Study questions on a nanobody against an ester cyclase

The target is an ester cyclase from Actinomycetota, and the sequence shown may be only one domain of it. The binder is a nanobody, a single antibody domain that reaches its target mainly through three loops, CDR1, CDR2 and CDR3. Both chains are numbered sequentially from the first residue shown.

Target sequence: MLRGYLACGDAGTLDDLGTWLHDDVVVHPSGGGPPYSGVPEAALTWAEAHEGLGSLRHEVHDVVAQRLPDGDDRVVARVRVSGTHDGAFLGLDPTGRPLAVDQGLFARVSQGRITELWEITDTGQALQQLGVVGVDQPLTPGPRPAGQPEPSEPVESPAATPTEPPDL

Starting nanobody: QVQLQESGGGSVQAGGSLRLSCVASGSTISFYTMDWYRQAPGKQRELVAGILRRGSTVYGDFVKGRFTISRDNAKNTVYLQMDSLKPEDTAVYYCAAKSYDRGGILLTYWGHGTQVTVSS

Predicted complex (target, then binder):
């Protein structure tokens, strides 16, 4: 199930996402951003990933599945996400660097389609590999003494504050 | 901060056409994925169309070839051409600009919306 979904997205065959995703799928993106719903929004998100990362690939390593009392399945996977930072990604201009990070996927599956998906991606690992963290600040020296405060403010691009949508 | 202003809404008979415009200020749209969303009373907001920075497009399933999104970065404007309009297309249409912050969180900037009303 998750392997087919990720293979579809990696291949860029986004018209086929409805094979793997329920029409009313809800996706909870990493980092606590707002969830989004539906196959078109998932396709948009995949298209964004392909614009940012050349040779995008999701390699599934561990899968755990549980049949739930209502007949749905819970499927959990440990995933390795890789690509080349050759477009805008994570708010960064392309660096040309390779990227390989860990991701956890938690899916609810009903009748062979994902109805809800949580994505947990190690963006800290991504930022280190792309040279944002640990390049522009002194890296933590060896083992850190107890009680040492966090490093000072990182170099960052101007962040725009999102506006609330107009009332529904 | 980007600010978005929609225009081109109004009333039209079924089978008619409208062209929505969304003019951006405060930033260039070349840095954003630009979307149109719509919301009818009592319904959830839904994606109508999106156009990525490099020009790829995505459409909601209900569009079925009737609408076309485009962008003109030189005019800082995104368009939605709506043809073969149906009463079901009656909604407030919102322009949105999307980008990700450094933490990977999606930031969305919304326009004020423009009303589209399609009479049978």
């Amino acid at each position: 199930m998750l392997r087919g979904y990720l293979a579809c997205g990696d291949a860029g065959t986004l018209d086929d996402l409805g094979t793997w995703l329920h029409d009313d799928v809800v996706v909870h993106p990493s980092g606590g951003g707002p969830p989004y719903s539906g196959v078109p929004e998932a396709a948009l998100t995949w298209a964004e990933a392909h614009e940012g990362l050349g040779s995008l690939r999701h390699e599934v390593h561990d899968v755990v599945a549980q049949r739930l009392p209502d007949g749905d399945d819970r499927v959990v996977a440990r995933v390795r996400v890789s690509g080349t930072h050759d477009g805008a990604f994570l708010g960064l201009d392309p660096t040309g660097r390779p990227l390989a990070v860990d991701q956890g996927l938690f899916a609810r599956v009903s009748q062979g389609r994902i109805t809800e998906l949580w994505e947990i991606t190690d963006t800290g690992q991504a930022l280190q590999q792309l040279g944002v963290v640990g390049v522009d600040q002194p890296l933590t020296p060896g083992p850190r003494p107890a009680g040492q405060p966090e490093p000072s403010e990182p170099v960052e691009s101007p962040a725009a504050t999102p506006t609330e949508p107009p009332d529904l | 901060q980007v600010q978005l202003q929609e225009s081109g809404g109004g009333s039209v008979q079924a089978g008619g056409s409208l062209r929505l415009s969304c003019v951006a200020s405060g930033s260039t749209i070349s840095f954003y994925t630009m979307d149109w969303y719509r919301q009818a009373p009592g319904k959830q907001r839904e994606l109508v169309a999106g156009i990525l920075r490099r020009g790829s497009t995505v459409y909601g399933d209900f569009v079925k070839g009737r609408f076309t999104i485009s962008r003109d970065n030189a005019k800082n404007t995104v368009y939605l051409q709506m043809d073969s309009l149906k009463p079901e297309d009656t909604a407030v249409y919102y322009c949105a600009a999307k980008s990700y912050d450094r933490g990977g969180i999606l930031l969305t900037y919304w326009g004020h919306g423009t009303q589209v009303t399609v009479s049978s």

The main site on the target is a helical stretch from Val39 to Glu51, with a nearby loop from Asp86 to Leu92. It mixes greasy residues (Pro40, Ala43, Leu44, Ala47) with acids (Glu41, Glu48, Glu51, Asp86). In the starting design, binder Leu52 and Val58 cover the greasy part, while Thr33, Tyr37 and Arg54 make hydrogen bonds around the acids. CDR3 reaches toward Gly31 and the target's tail, near residues 156 to 163.

Every structure and every verdict on binding below is computed; nothing was measured. Each mutant is built from the parent sequence, meaning the best design so far, and replaces it only if binding is predicted to improve.

Describe the change in predicted affinity resulting from Leu52→Glu with Arg102→Glu. Predicted affinity falls sharply, and the parent sequence stays. In the parent, Leu52 in CDR2 nestles against target Leu44, Ala47, Glu48 and Glu51, and Arg102 in CDR3 lies against target Glu156. The mutant gives no reliable placement, so its contacts cannot be read. Both substitutions bring a negative charge close to target acids, so repulsion is a plausible cause, but the pair does not show which one matters more.

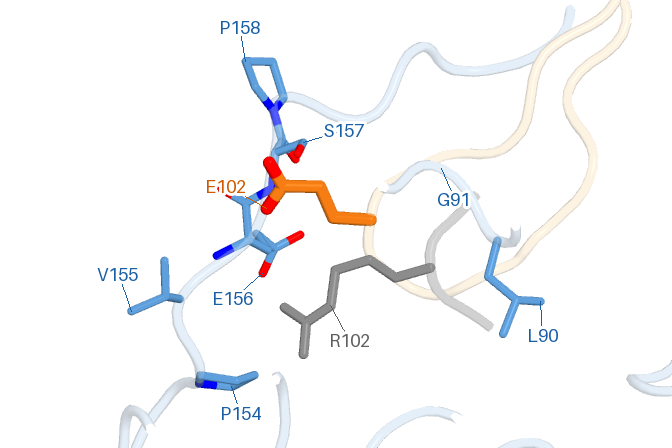
Close-up of Arg102→Glu laid onto the earlier design's pose, with the old side chain in gray, the new one in orange, and target Leu90, Gly91, Pro154, Val155, Glu156, Ser157 and Pro158 in blue. In every panel, a dashed line is a polar contact in that particular model; the discussion ignores those that don't recur across predictions.

Is Arg54→Pro with Ile105→Met harmful or helpful? Harmful, apparently, and by a large predicted margin; the parent sequence is kept. Arg54 in CDR2 bonds to target Glu51 through its own backbone, and its side chain bonds to the backbone of Glu51 and Asp86. Ile105 in CDR3 rests on target Gly31. The mutant's pose is too uncertain to compare. Proline's side chain cannot hydrogen-bond, which may be part of the problem, though the methionine cannot be cleared.

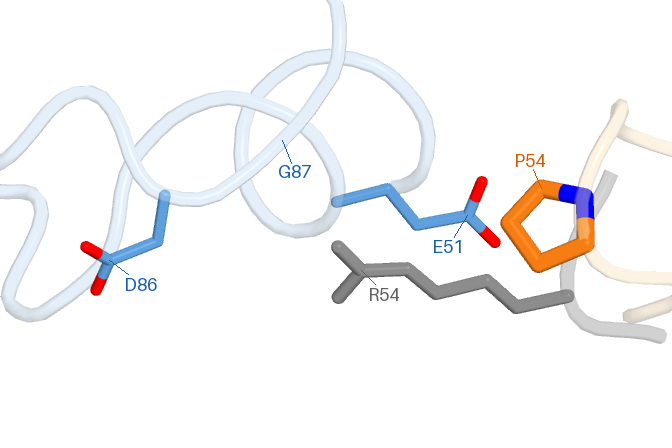
Close-up of Arg54→Pro, with target Glu51, Asp86 and Gly87.

Pick the right word for the Arg102→Tyr variant's binding: stronger or weaker? Neither; it is predicted about equal, so the parent sequence does not change. Arg102 gives up its contact with target Glu156, and Tyr102 only grazes Leu90 and Leu92 as the pose shifts. The contact between Arg102 and Glu156 therefore seems to add little.

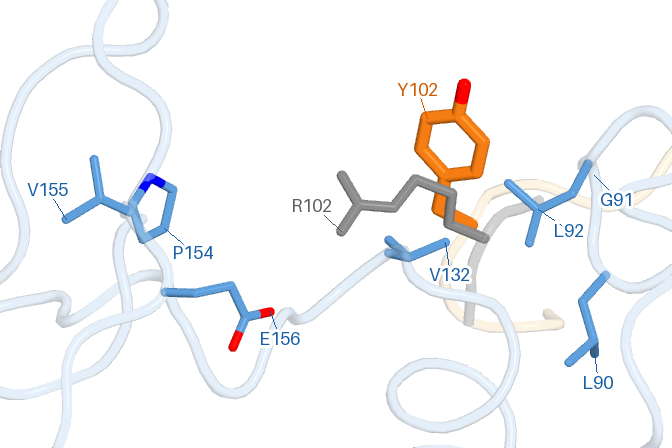
Close-up of Arg102→Tyr, with target Leu90, Gly91, Leu92, Val132, Pro154, Val155 and Glu156.

Rate Gly50→Asn with Val58→Leu: helps, hurts, or neutral? Hurts, with a large predicted loss, and the parent sequence stands. Both positions are in CDR2. Gly50 sits at the edge of target Leu44, and Val58 fits against Pro40, Ala43 and Leu44. No trustworthy pose comes back for the mutant. Both new side chains are larger, so crowding is a reasonable inference, but the two effects cannot be separated.

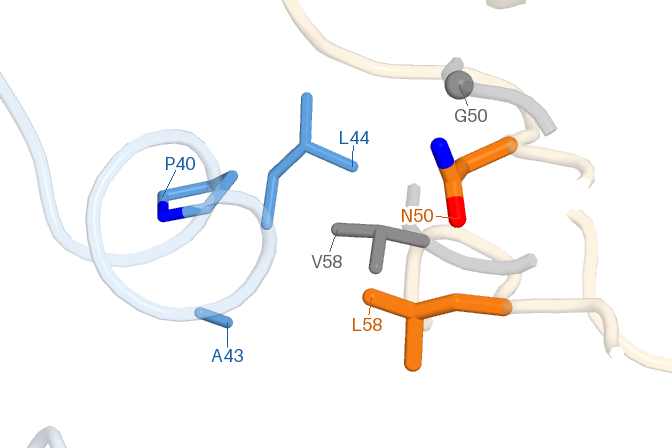
Close-up of Val58→Leu and Gly50→Asn, with target Pro40, Ala43 and Leu44.

Classify the effect of Leu107→Ser on interface affinity: enhancing, neutral, or detrimental? Neutral, by prediction, and the parent sequence carries on unchanged. Leu107 in CDR3 leans on target Pro162. Ser107, smaller and polar, keeps no lasting contact, and the pose shifts. The greasy contact with Pro162 looks dispensable.

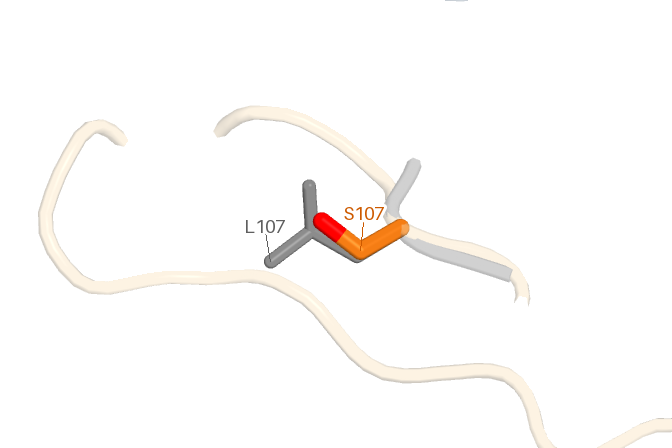
Close-up of Leu107→Ser, with the old binder laid onto the new pose and no target residue close enough to be drawn.

Describe the change in predicted affinity resulting from Arg54→Lys with Asp101→Glu. Predicted affinity rises, and this mutant becomes the parent sequence. Lys54 keeps every contact Arg54 made with target Glu51 and Asp86, and Glu101 in CDR3 still just brushes Leu90 and Gly91. The pose shifts, so that Arg102 now lies on target Leu92 and the backbone of Gly103 pairs with that of Leu90. These new CDR3 contacts may explain the gain, but credit cannot be split between the two substitutions.

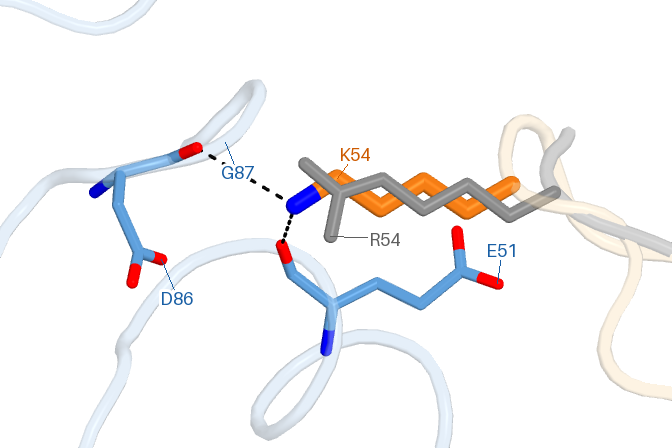
Close-up of Arg54→Lys, with target Glu51, Asp86 and Gly87.

Is Arg102→Val harmful or helpful? Neither, apparently; predicted binding is about the same, and the parent sequence remains. Val102 still sits against target Leu92, as Arg102 did, although the pose moves. A positive charge does not seem to be essential at this position.

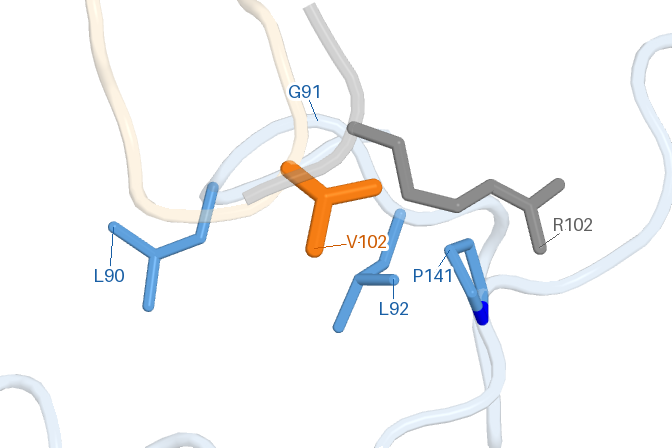
Close-up of Arg102→Val, with the old binder laid onto the new pose and target Leu90, Gly91, Leu92 and Pro141.

Pick the right word for the Thr33→Pro variant's binding: stronger or weaker? Neither; about equal by prediction, so the parent sequence is retained. Thr33 in CDR1 hydrogen-bonds to target Glu48, while Pro33 merely grazes it. In the shifted pose, however, binder Lys98 forms a salt bridge with that same Glu48. The new charge pairing may make up for the lost hydrogen bond.

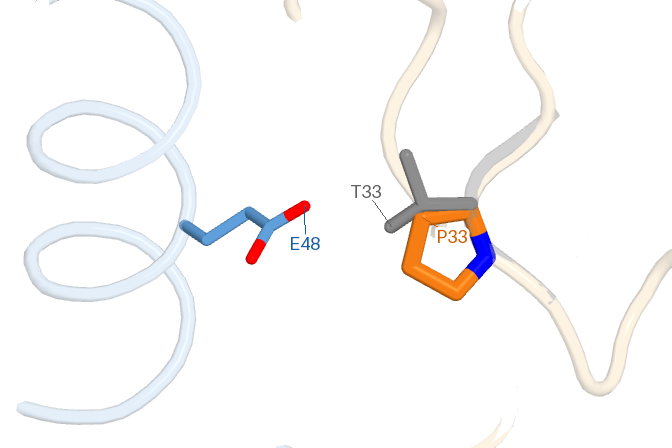
Close-up of Thr33→Pro, with the old binder laid onto the new pose and target Glu48.

Rate Arg53→Gln: helps, hurts, or neutral? Helps, by prediction, and the mutant is carried forward as the parent sequence. In CDR2, Gln53 keeps the backbone hydrogen bond to target Glu51 but loses Arg53's packing on Ala88. Its neighbors gain: Lys54 forms a salt bridge with Asp86, the backbone of Gly55 bonds to Glu51, and Ser56 settles against Glu51. These gains probably outweigh the lost packing, and as the only substitution made, Arg53→Gln earns the credit.

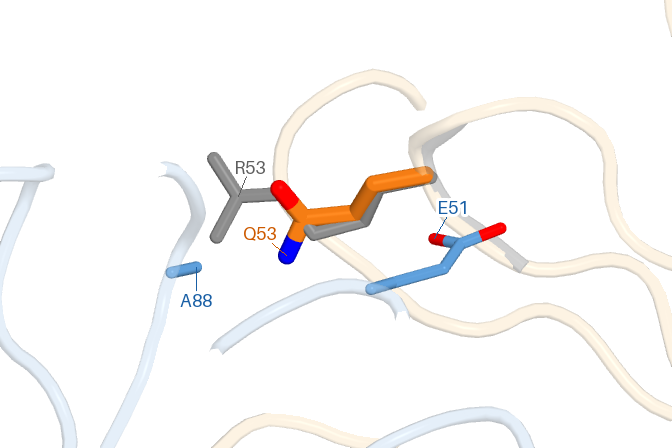
Close-up of Arg53→Gln, with the old binder laid onto the new pose and target Glu51 and Ala88.

Classify the effect of Leu52→Lys with Ser56→Asp on interface affinity: enhancing, neutral, or detrimental? Detrimental, with a large predicted drop; the parent sequence holds. Leu52 packs on target Leu44, Ala47, Glu48 and Glu51, while Ser56 meets Glu51 through both backbone and side chain. The mutant yields no dependable pose. Asp56 would put an acid next to an acid, so repulsion is a likely contributor, but Lys52 also replaces a greasy side chain and may share the blame.

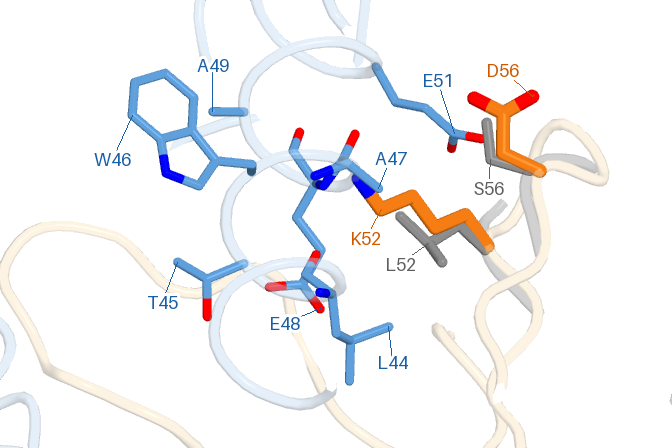
Close-up of Leu52→Lys and Ser56→Asp laid onto the earlier design's pose, with target Leu44, Thr45, Trp46, Ala47, Glu48, Ala49 and Glu51.

Describe the change in predicted affinity resulting from Ile105→Arg with Leu107→Asn. Predicted affinity rises, and this mutant is the new parent sequence. The contacts explain little: Ile105 only grazed target Gly31, Leu107 had no lasting contact, and neither replacement gains one. The pose shifts, and Tyr100 in CDR3 now packs on Glu48. Polar side chains may simply suit these loosely held positions better, and the two substitutions cannot be told apart.

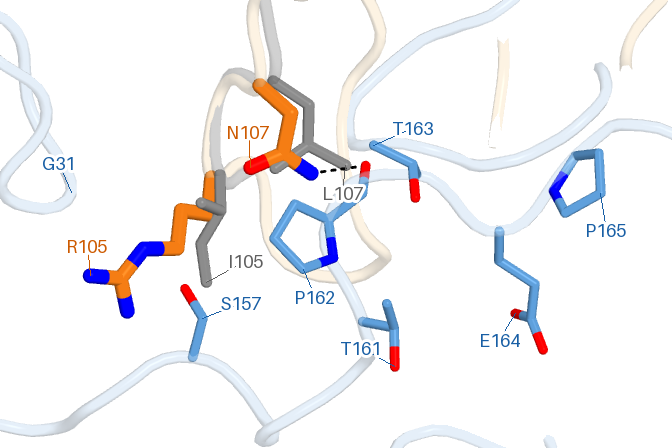
Close-up of Leu107→Asn and Ile105→Arg, with target Gly31, Ser157, Thr161, Pro162, Thr163, Glu164 and Pro165.

Is Gly50→Val with Gly103→Asp harmful or helpful? Harmful, apparently, and the predicted loss is large, so the parent sequence stays. Val50 actually gains packing on target Leu44, but Asp103 loses the backbone pairing with Leu90. As the pose shifts, Thr33 drops its hydrogen bond to Glu48, and Tyr37 loses both its hydrogen bond to Glu41 and its packing there. Adding bulk at two glycines may force this shift, though either one could be responsible.

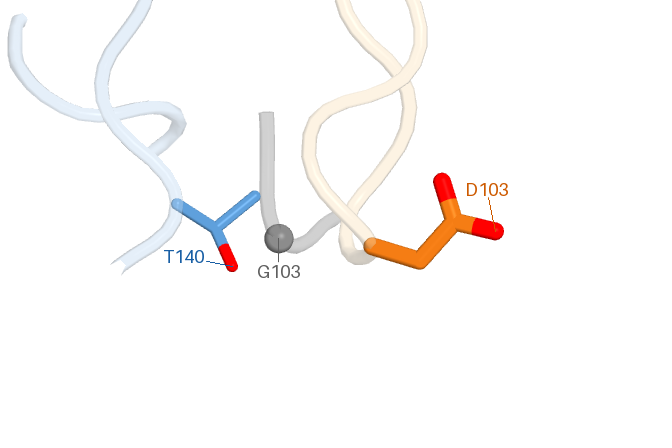
Close-up of Gly103→Asp, with the old binder laid onto the new pose and target Thr140.

Pick the right word for the Tyr32→Asn, Gly104→Pro variant's binding: stronger or weaker? Weaker, by prediction, and the parent sequence is kept. Locally there are gains: Asn32 in CDR1 touches target Glu51 and Ala88 lightly, and Pro104 in CDR3 packs on Leu90. Lys98 also pairs with Glu48, and Tyr100 reaches Ala88 and Phe89. But Tyr37 loses its bond to Glu41, Leu52 loses Leu44, and Gly55 loses its backbone bond to Glu51. The losses in the established contacts probably count for more.

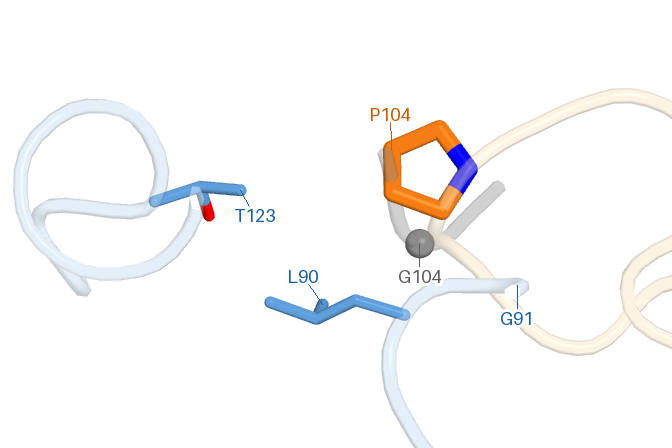
Close-up of Gly104→Pro, with target Leu90, Gly91 and Thr123.

Rate Tyr59→Phe with Gly104→Ile: helps, hurts, or neutral? Hurts, by prediction, and the parent sequence is unchanged. Phe59 brushes target Pro40 just as Tyr59 did, while Ile104 trades a light touch on Leu90 for one on Gly31. With the pose shifted, Tyr100 leaves Glu48 for Leu90, and Arg102 comes off Leu92. The bulk added at Gly104 may disturb CDR3, though the pair leaves this unproven.

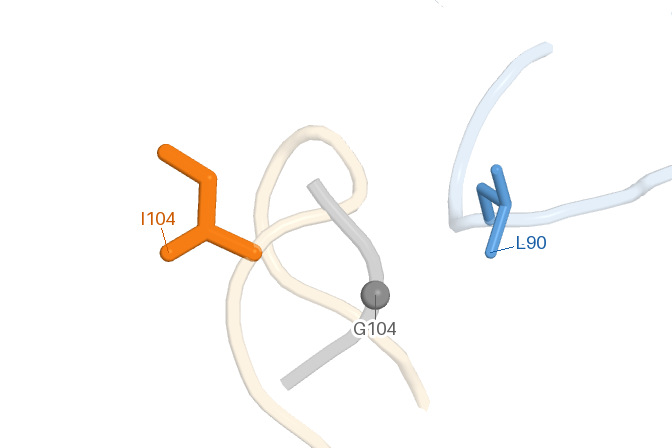
Close-up of Gly104→Ile, with target Leu90.

Classify the effect of Thr28→Leu with Asp35→Asn on interface affinity: enhancing, neutral, or detrimental? Detrimental, by prediction, so the parent sequence goes on as before. Both positions are in CDR1, and their own contacts do not explain the result: residue 28 has no lasting contact before or after, and residue 35 only grazes target Leu44 either way. Elsewhere, Tyr100 swaps Glu48 for Leu90 and Gly91, Asp61 leaves Pro40, and Lys98 gains a salt bridge with Glu48.

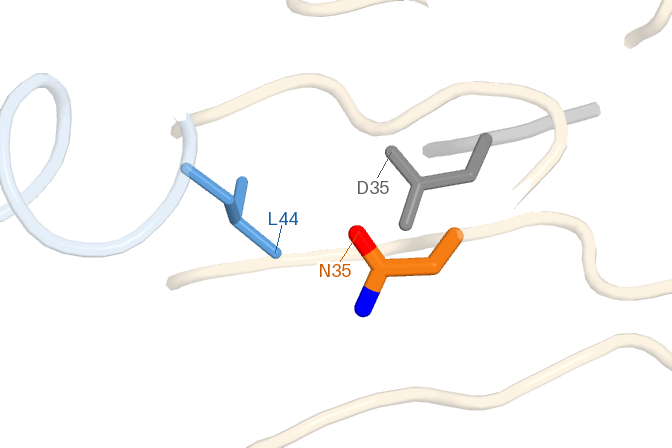
Close-up of Asp35→Asn, with target Leu44.

Describe the change in predicted affinity resulting from Tyr59→Leu with Arg102→Lys. Predicted affinity holds steady, and the parent sequence remains. Leu59 still touches target Pro40 lightly, and Lys102 still packs on Leu92. Binder Lys64 gains a salt bridge with target Asp15, without any clear predicted benefit. Keeping the original contacts fits the flat result.

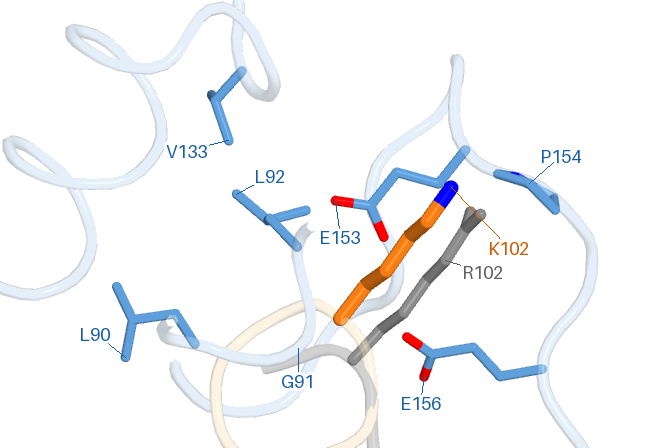
Close-up of Arg102→Lys, with target Leu90, Gly91, Leu92, Val133, Glu153, Pro154 and Glu156.

Is Ser56→Thr with Tyr100→His harmful or helpful? Neither, apparently; predicted binding is about equal, and the parent sequence is not replaced. Thr56, which also carries a hydroxyl, keeps all of Ser56's contacts with target Glu51. His100 loses Tyr100's hydrogen bond and packing at Glu48, touching Glu48 and Gly91 only lightly. That Glu48 contact does not appear to be decisive on its own.

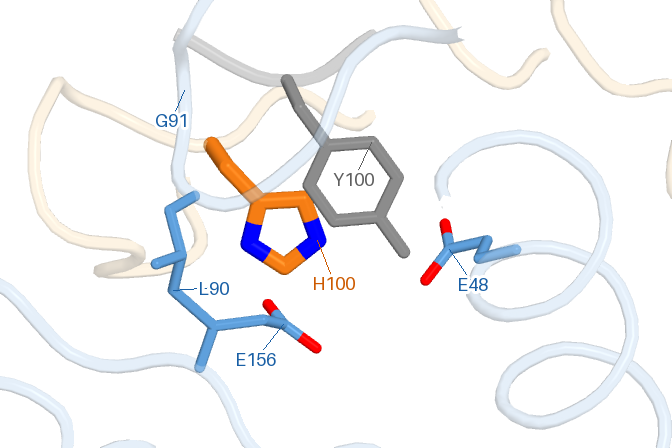
Close-up of Tyr100→His, with target Glu48, Leu90, Gly91 and Glu156.

The best design overall carries Arg53→Gln, Arg54→Lys, Asp101→Glu, Ile105→Arg and Leu107→Asn, and its predicted binding is far better than the starting design's.

Final nanobody: QVQLQESGGGSVQAGGSLRLSCVASGSTISFYTMDWYRQAPGKQRELVAGILQKGSTVYGDFVKGRFTISRDNAKNTVYLQMDSLKPEDTAVYYCAAKSYERGGRLNTYWGHGTQVTVSS

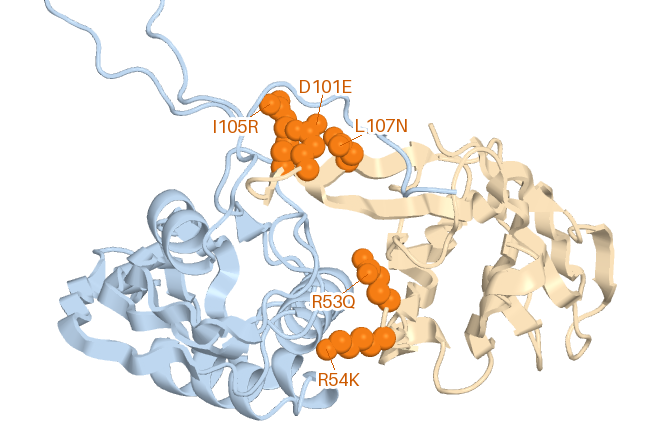
The whole final complex, with the target in pale blue, the binder in pale orange, and the side chains that differ from the start shown as orange spheres.

What does this target want from a binder? The predictions favor a CDR2 that fits the helix closely. Position 52 should stay greasy: leucine packs well there, and both charged replacements came with large predicted losses, though always alongside a second substitution. Position 54 suits lysine, which reaches the backbone of Glu51 and Asp86 and pairs with Asp86's charge; avoid proline. Glutamine is favored over arginine at 53, the clearest single lesson here. Position 56 wants a small hydroxyl side chain, serine or threonine, rather than an acid. Keep Gly50 and Val58, since the mutants with larger side chains there did badly, again only in pairs.

Around this core, Tyr37 and Leu47 hold Glu41 and its greasy neighbors in the final model, but neither was varied. In CDR3, the predictions favor leaving Gly103 and Gly104 alone and using polar residues at 105 and 107. Position 102 is forgiving, accepting arginine, lysine, valine or tyrosine, but glutamate appeared there only in a failed pair. Above all, be wary of adding acids that face this acidic site.